Large ribosomal subunit protein eL31 and a 71-residue minibinder, one mutant at a time

The target is the large ribosomal subunit protein eL31 from Candidatus Verstraetearchaeota; the sequence shown may be one domain of it.

Target sequence: MSSEIIEEKVVTINLRRAYLASGKRAAPRAINIIRNIVKKIADTNEIKISNEVNMAIWSRGKGKTLRKISIKVQKLKDGTAKVILASS

Starting binder sequence: QKKIYIELKKDGDYYIYIFKFPYDGYKDDDYIEKVIDIIEEIFFEYDDDIDYVEETKREDYFEIIVVLKAD

Predicted structure:
Amino acid sequence: MSSEIIEEKVVTINLRRAYLASGKRAAPRAINIIRNIVKKIADTNEIKISNEVNMAIWSRGKGKTLRKISIKVQKLKDGTAKVILASS
Amino acid sequence: QKKIYIELKKDGDYYIYIFKFPYDGYKDDDYIEKVIDIIEEIFFEYDDDIDYVEETKREDYFEIIVVLKAD
């Protein structure tokens, strides 16, 4: 299916909440925070987070998660929301 | 000369600031970058309270929404 983009937003998300309790679960919590915000912004449950965003979050390791992340939220014609790094 | 629109909404524990910066013949990255710098300066002391910031290029204005979580 064509990945035609019908709407695009740059979103900067505060990920501080991801590591308030335990560093070991910081990356899964960061991904969940991103998902929940993108669901709100794009009004969809069909979210595809790019490998680059995943790698940016997971490569920080325990206790060194990104404090903030800037992403582009791209809503596609088929209703899917793609999430890519804003700086890429 | 055009005016900046500012609106504040409260939604539960969230404070939502909506800024609309009209394009004044300038719809380029230099203008948008200056607008973003202004917003960052305004919210500098509240940076930890910001949940997220949305930036949207509309036809007639550049829109920035700053969402803060109170307490």

Every structure and every verdict below is computed: a model's score for the interface, not an assay, decides which mutant is ahead, so whether any of these proteins really binds is unknown.

Suppose someone swapped in I50->V + E54->V, the first in a binder loop and the second in the binder's third strand. Would that be an upgrade for binding? Yes, a predicted upgrade, and this mutant becomes the parent. The starting design has no trusted placement on the target, so its old contacts can't be read. In the new model, V50 hydrogen-bonds through its backbone to the target's N14, and V54 packs against the target's K9, V11 and I41. A plausible reason is that valine suits a partly greasy patch better than charged glutamate does, though the two substitutions are not separated.

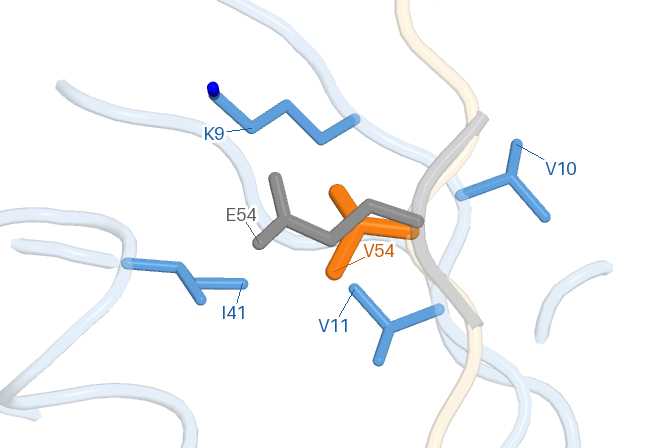
Close-up of E54->V, with the old side chain gray, the new one orange and the target's K9, V10, V11 and I41 blue. Here and below, any dashes link polar atoms that lie close in one sampled model; some don't hold up in repeat predictions, and the text doesn't count them.

Which direction does the affinity for the target move with D47->T + Y52->Q + V53->I + E55->L? Downward, by a large predicted margin, so the parent stays. In the parent, D47 forms a salt bridge with the target's K68, and Y52 lies against V11, I13, I37 and I41. V53 and E55 pair backbone to backbone with T12 and V10, and E55 also touches V10. The mutant has no reliable placement, so none of these contacts can be confirmed. Glutamine is a poor stand-in for an aromatic ring among hydrophobic residues, and threonine cannot make a salt bridge; either may contribute, but the four changes came together.

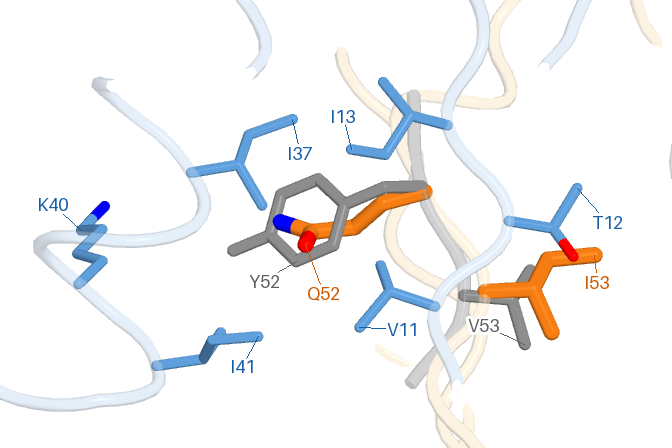
Close-up of Y52->Q and V53->I, with the target's V11, T12, I13, I37, K40 and I41 drawn.

Is the effect of V54->L on affinity positive, negative, or null? Negative, and strongly so in the prediction; the parent is kept. This is a single substitution in the third strand, where V54 rests on the target's K9, V11 and I41. With leucine there, the model no longer settles on a dependable pose. Leucine is just as hydrophobic but larger, so the likely problem is room rather than greasiness.

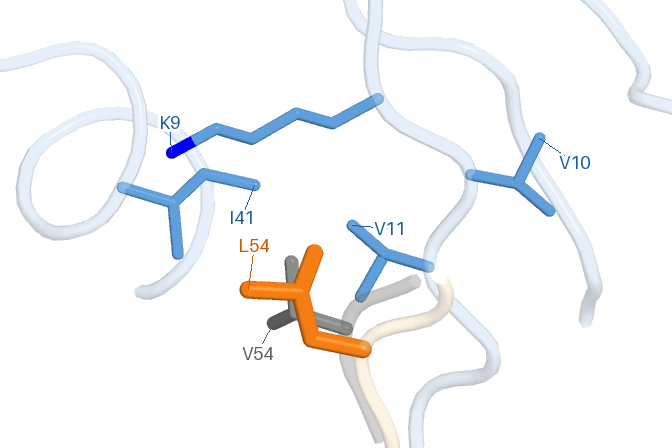
Close-up of V54->L, with the target's K9, V10, V11 and I41 drawn.

Would the V54->I mutant bind the target better or worse than the parent? Much worse, by prediction, and the parent is unchanged. Isoleucine branches next to the backbone just as valine does, and adds only one carbon. Yet the contacts V54 makes with K9, V11 and I41 are again replaced by a model without a confident placement. The inference is the same as for leucine: this spot seems to have little space to spare.

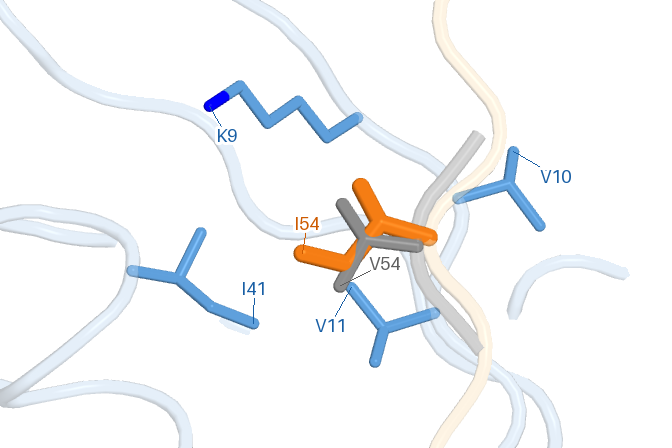
Close-up of V54->I, with the target's K9, V10, V11 and I41 drawn.

Gain, loss or no change from Y52->W + V54->A + E55->V + K69->S? A predicted loss, so the parent remains. Y52 and V54 supply hydrophobic contact in the parent, E55 pairs with the backbone of the target's V10, and K69, in the binder's fourth strand, only grazes the target's R17. The mutant's pose is too uncertain to show what replaces them. Tryptophan is bulkier than tyrosine and alanine smaller than valine, so the fit on this face may suffer at both places, but no one substitution can be blamed.

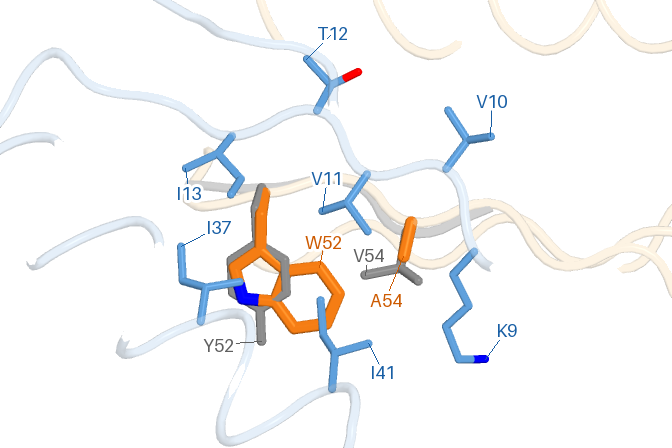
Close-up of Y52->W and V54->A, with the target's K9, V10, V11, T12, I13, I37 and I41 drawn.

Suppose someone swapped in D48->L + R58->L, both in binder loops. Would that be an upgrade for binding? No, a large predicted downgrade, and the parent stands. D48 touches the target's R16 and forms a salt bridge with it, while R58 sits near the target's K9, positive beside positive. Leucine at 58 would remove that repulsion, but leucine at 48 cannot keep the salt bridge. Losing that attraction may be what costs most, although the mutant has no trustworthy pose and the pair was not split.

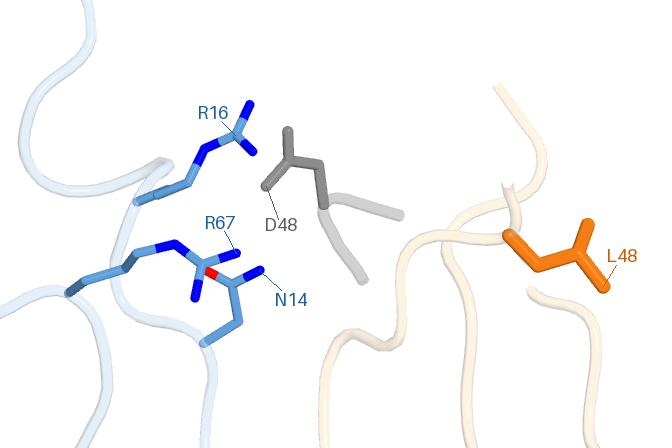
Close-up of D48->L, the mutant laid onto the earlier design's pose, with the target's N14, R16 and R67 drawn.

Which direction does the affinity for the target move with E55->T? Upward, the model predicts, and this mutant becomes the new parent. E55 pairs backbone to backbone with the target's V10 and also lies against it. T55 keeps the backbone pairing but not the side-chain packing. Elsewhere, the binder's E40, in its first helix, now hydrogen-bonds to the target's T12 and packs on it, and R58 is no longer close to K9. Threonine is smaller and uncharged, which may sit more easily beside a valine than glutamate does.

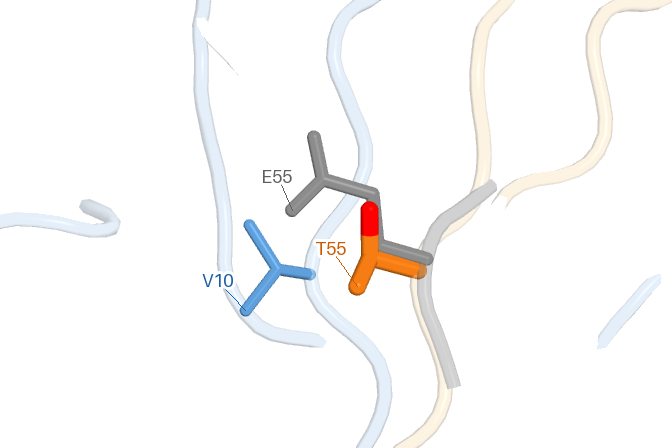
Close-up of E55->T, with the target's V10 drawn.

Is the effect of I64->F on affinity positive, negative, or null? Negative, by a large predicted margin, so the parent is kept. I64 is in the binder's fourth strand and has no steady contact with the target, and neither does F64. The interface contacts therefore don't explain the result. The larger aromatic ring may disturb the binder's own packing, but that is only a guess.

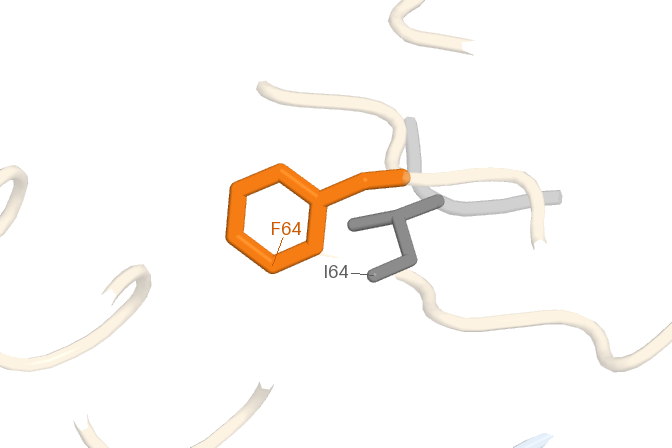
Close-up of I64->F, where no target residue is close enough to be drawn.

Would the Y14->L + E40->D + D51->P + V53->S mutant bind the target better or worse than the parent? Much worse, as modelled; the parent stays. Y14, in the second strand, only brushes the target's K40. The others do more: E40 bonds to T12, D51 pairs with the backbone of N14 and makes a salt bridge with R17, and V53 pairs with the backbone of T12. No confident pose survives in the mutant. Proline generally fits poorly in a paired strand, so D51->P is a reasonable suspect, though not an isolated one.

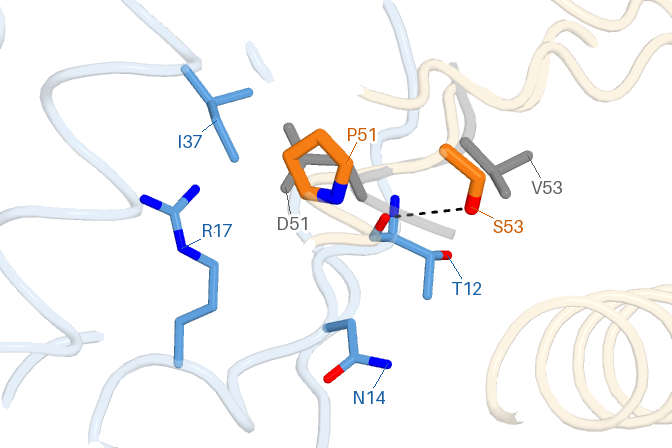
Close-up of D51->P and V53->S, with the target's T12, N14, R17 and I37 drawn.

Gain, loss or no change from Y14->N + V54->I? A predicted loss, and the parent remains. This time the mutant has a readable pose, and I54 touches the same three target residues as V54: K9, V11 and I41. N14 of the binder loses the slight contact that Y14 had with the target's K40. The contact list alone doesn't account for the drop. A slightly oversized side chain at 54 would agree with the earlier isoleucine result, but Y14 changed too.

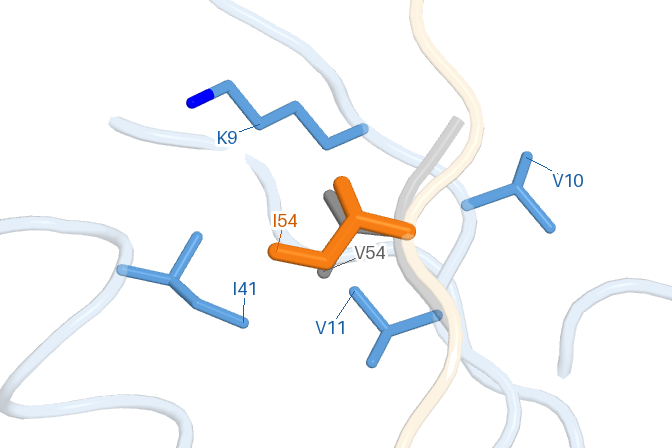
Close-up of V54->I, with the target's K9, V10, V11 and I41 drawn.

Suppose someone swapped in V50->G + Y52->T. Would that be an upgrade for binding? No, a large predicted downgrade, so the parent holds. V50 gives a backbone hydrogen bond to the target's N14, and Y52 covers V11, I13, I37 and I41. The mutant loses any dependable placement. Threonine is far smaller than tyrosine and has no ring to cover those hydrophobic residues, while glycine makes a loop more flexible; either could matter.

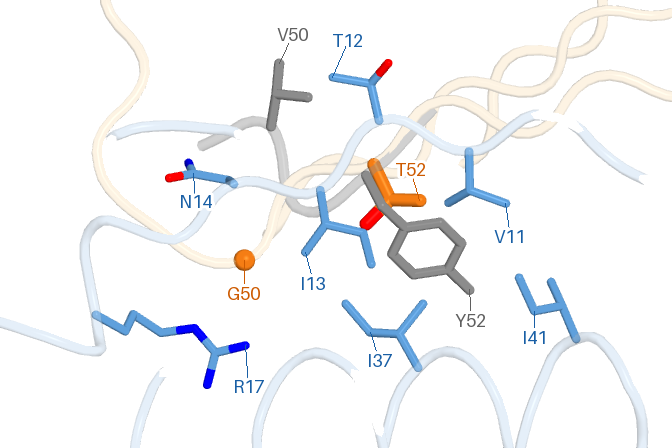
Close-up of Y52->T and V50->G, the mutant laid onto the earlier design's pose, with the target's V11, T12, I13, N14, R17, I37 and I41 drawn.

Which direction does the affinity for the target move with D48->Y + V50->S + V54->T + T56->I? Sharply downward in the prediction, leaving the parent in place. D48 now only skims the target's N14 and R16, V50 bonds to N14 through its backbone, V54 packs on K9, V11 and I41, and T56, further along the third strand, packs on K9. The mutant's pose can't be trusted. Threonine is close to valine in size but more polar, so it may suit V11 and I41 less well, though three other changes cloud the picture.

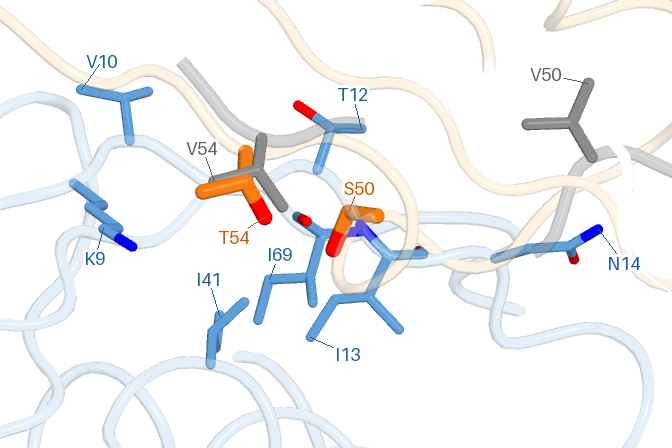
Close-up of V54->T and V50->S, the mutant laid onto the earlier design's pose, with the target's K9, V10, T12, I13, N14, I41 and I69 drawn.

Is the effect of E40->N + D51->E + V53->A + D60->Y on affinity positive, negative, or null? Positive, by prediction, and this mutant becomes the parent. N40 keeps both the hydrogen bond to the target's T12 and the packing on it. E51 keeps the backbone pairing with N14 but not the salt bridge with R17, and A53 keeps its pairing with T12. Y60, in a loop, has no steady target contact, as D60 had none. Elsewhere, the binder's F44 now also packs on I13, while Y52 lets go of V11. The backbone pairing evidently tolerates these side chains, but the gain cannot be assigned to any one of them.

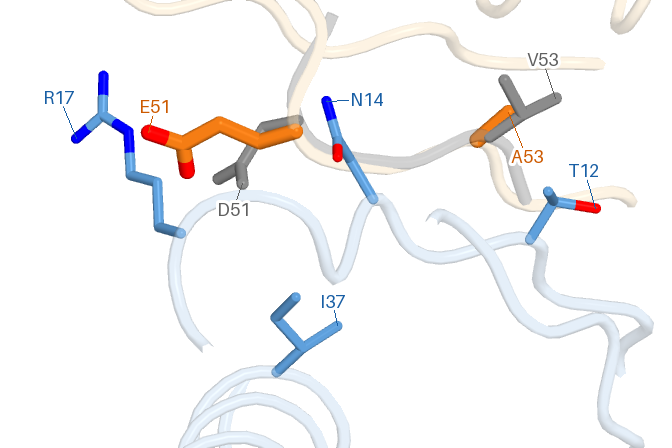
Close-up of D51->E and V53->A, with the target's T12, N14, R17 and I37 drawn.

Would the Y52->N + D71->H mutant bind the target better or worse than the parent? Much worse, according to the model, so the parent stays. Y52 packs on the target's I13, I37 and I41, whereas D71, at the binder's end, has no steady contact. The mutant's placement is unreliable. Asparagine is small and polar, a weak match for three isoleucines, which probably matters more than the change at the tail.

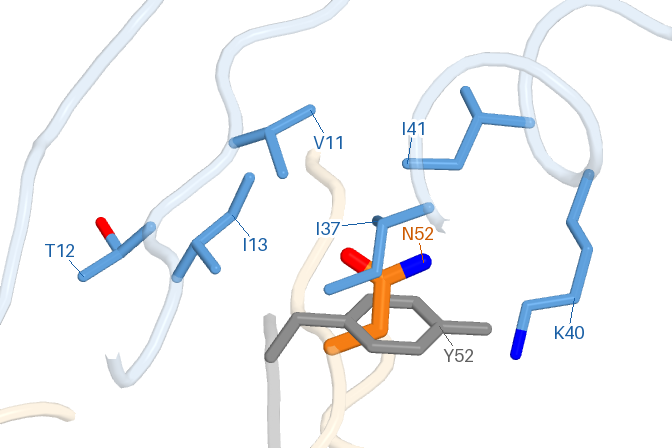
Close-up of Y52->N, the mutant laid onto the earlier design's pose, with the target's V11, T12, I13, I37, K40 and I41 drawn.

Gain, loss or no change from D48->P + T55->I? A large predicted loss, and the parent is kept. Yet the contacts look intact: P48 skims N14 and R16 as D48 did, I55 keeps the backbone pairing with V10 and adds packing on it, and Y52 regains V11. The contacts don't explain the result. Proline's rigidity might strain the loop, but nothing here tests that separately.

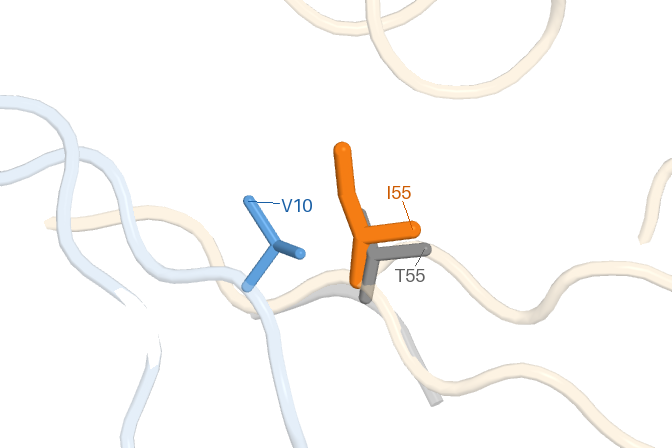
Close-up of T55->I, with the target's V10 drawn.

Suppose someone swapped in F44->S + D48->E. Would that be an upgrade for binding? No, a large predicted downgrade; the parent stays. F44, in the first helix, packs on the target's T12, I13, N14 and K68, and S44 has no steady contact. E48 gains a salt bridge and a backbone hydrogen bond with R16, and D47 gains a salt bridge with K68, but N40 loses T12. The new charge pairs apparently don't make up for a missing aromatic ring.

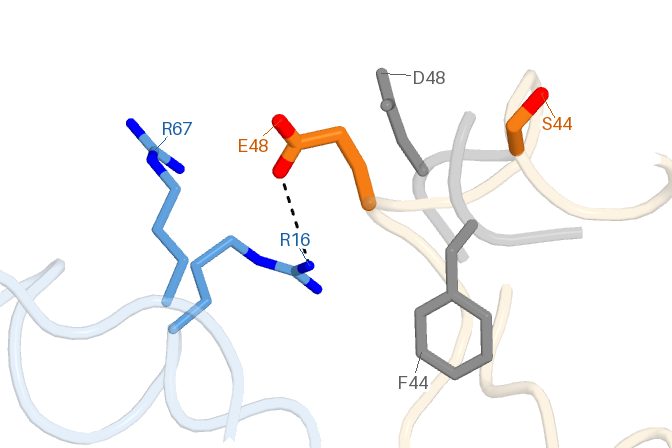
Close-up of F44->S and D48->E, the old binder laid onto the new pose, with the target's R16 and R67 drawn.

Which direction does the affinity for the target move with F44->Y + V50->T? Downward, again by a large predicted margin, so the parent remains. T50 keeps the backbone hydrogen bond to N14, but Y44 has none of the steady contacts F44 had. Tyrosine is phenylalanine plus a hydroxyl, so the added polarity or size may be unwelcome here, with the caveat that position 50 changed as well.

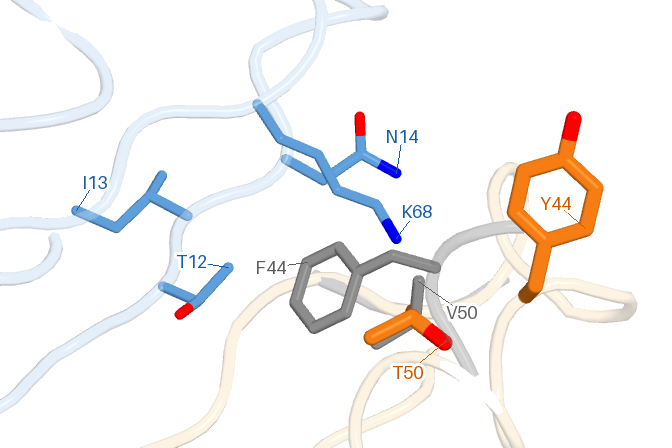
Close-up of F44->Y and V50->T, with the target's T12, I13, N14 and K68 drawn.

Is the effect of K69->R on affinity positive, negative, or null? Null, as predicted, and the parent is not replaced. K69 has no steady contact with the target; R69 comes near R17, positive beside positive. Both side chains carry the same charge, and this edge of the interface seems to matter little to that exchange.

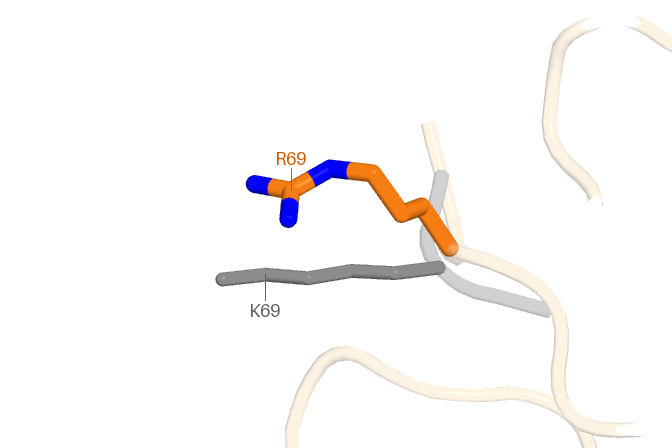
Close-up of K69->R, where no target residue is close enough to be drawn.

The best design overall is therefore the parent that carries I50->V, E54->V, E55->T, E40->N, D51->E, V53->A and D60->Y. It is predicted to be far better than the start, with a confident modelled interface.

Final binder sequence: QKKIYIELKKDGDYYIYIFKFPYDGYKDDDYIEKVIDIINEIFFEYDDDVEYAVTTKREYYFEIIVVLKAD

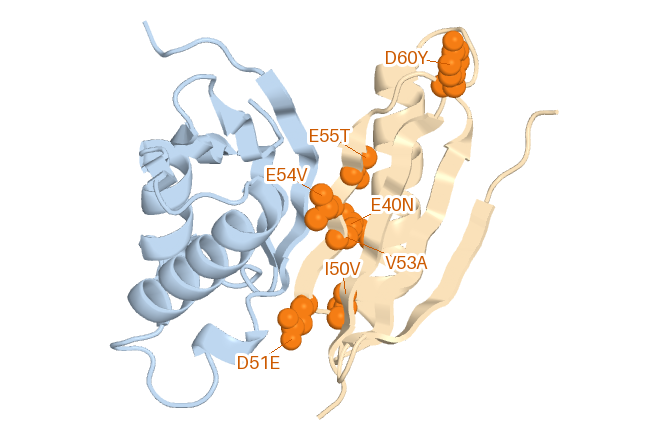
The whole final complex, target pale blue and binder pale orange, with the side chains that differ from the start as orange spheres.

What does this target want from a binder? The predictions favor a strand, binder residues 51 to 55, that pairs with the target's own strand: E51 with N14, A53 with T12 and T55 with V10. Here the backbone does much of the work, so several side chains are tolerated, but proline at 51 appears only in a losing group. At 55, threonine beats glutamate on its own.

Between those pairings, side chains matter more. Position 54 favors valine against K9, V11 and I41; leucine and isoleucine each lose alone, and alanine and threonine lose in groups. Position 52 favors tyrosine against I13, I37 and I41; every replacement tried, whether polar or the larger tryptophan, loses, though always alongside other changes. From the helix, F44 offers an aromatic ring to T12, I13, N14 and K68, and both serine and tyrosine there lose in pairs. N40 bonds to T12, and I36 adds packing on V10.

At the edges, V50 holds N14 through its backbone and T56 rests on K9. Aspartate at 48 is the safer choice near R16, since all four replacements lose, but never alone. Avoid extra bulk at 54, polar side chains at 52, and phenylalanine at 64, which loses without touching the target at all.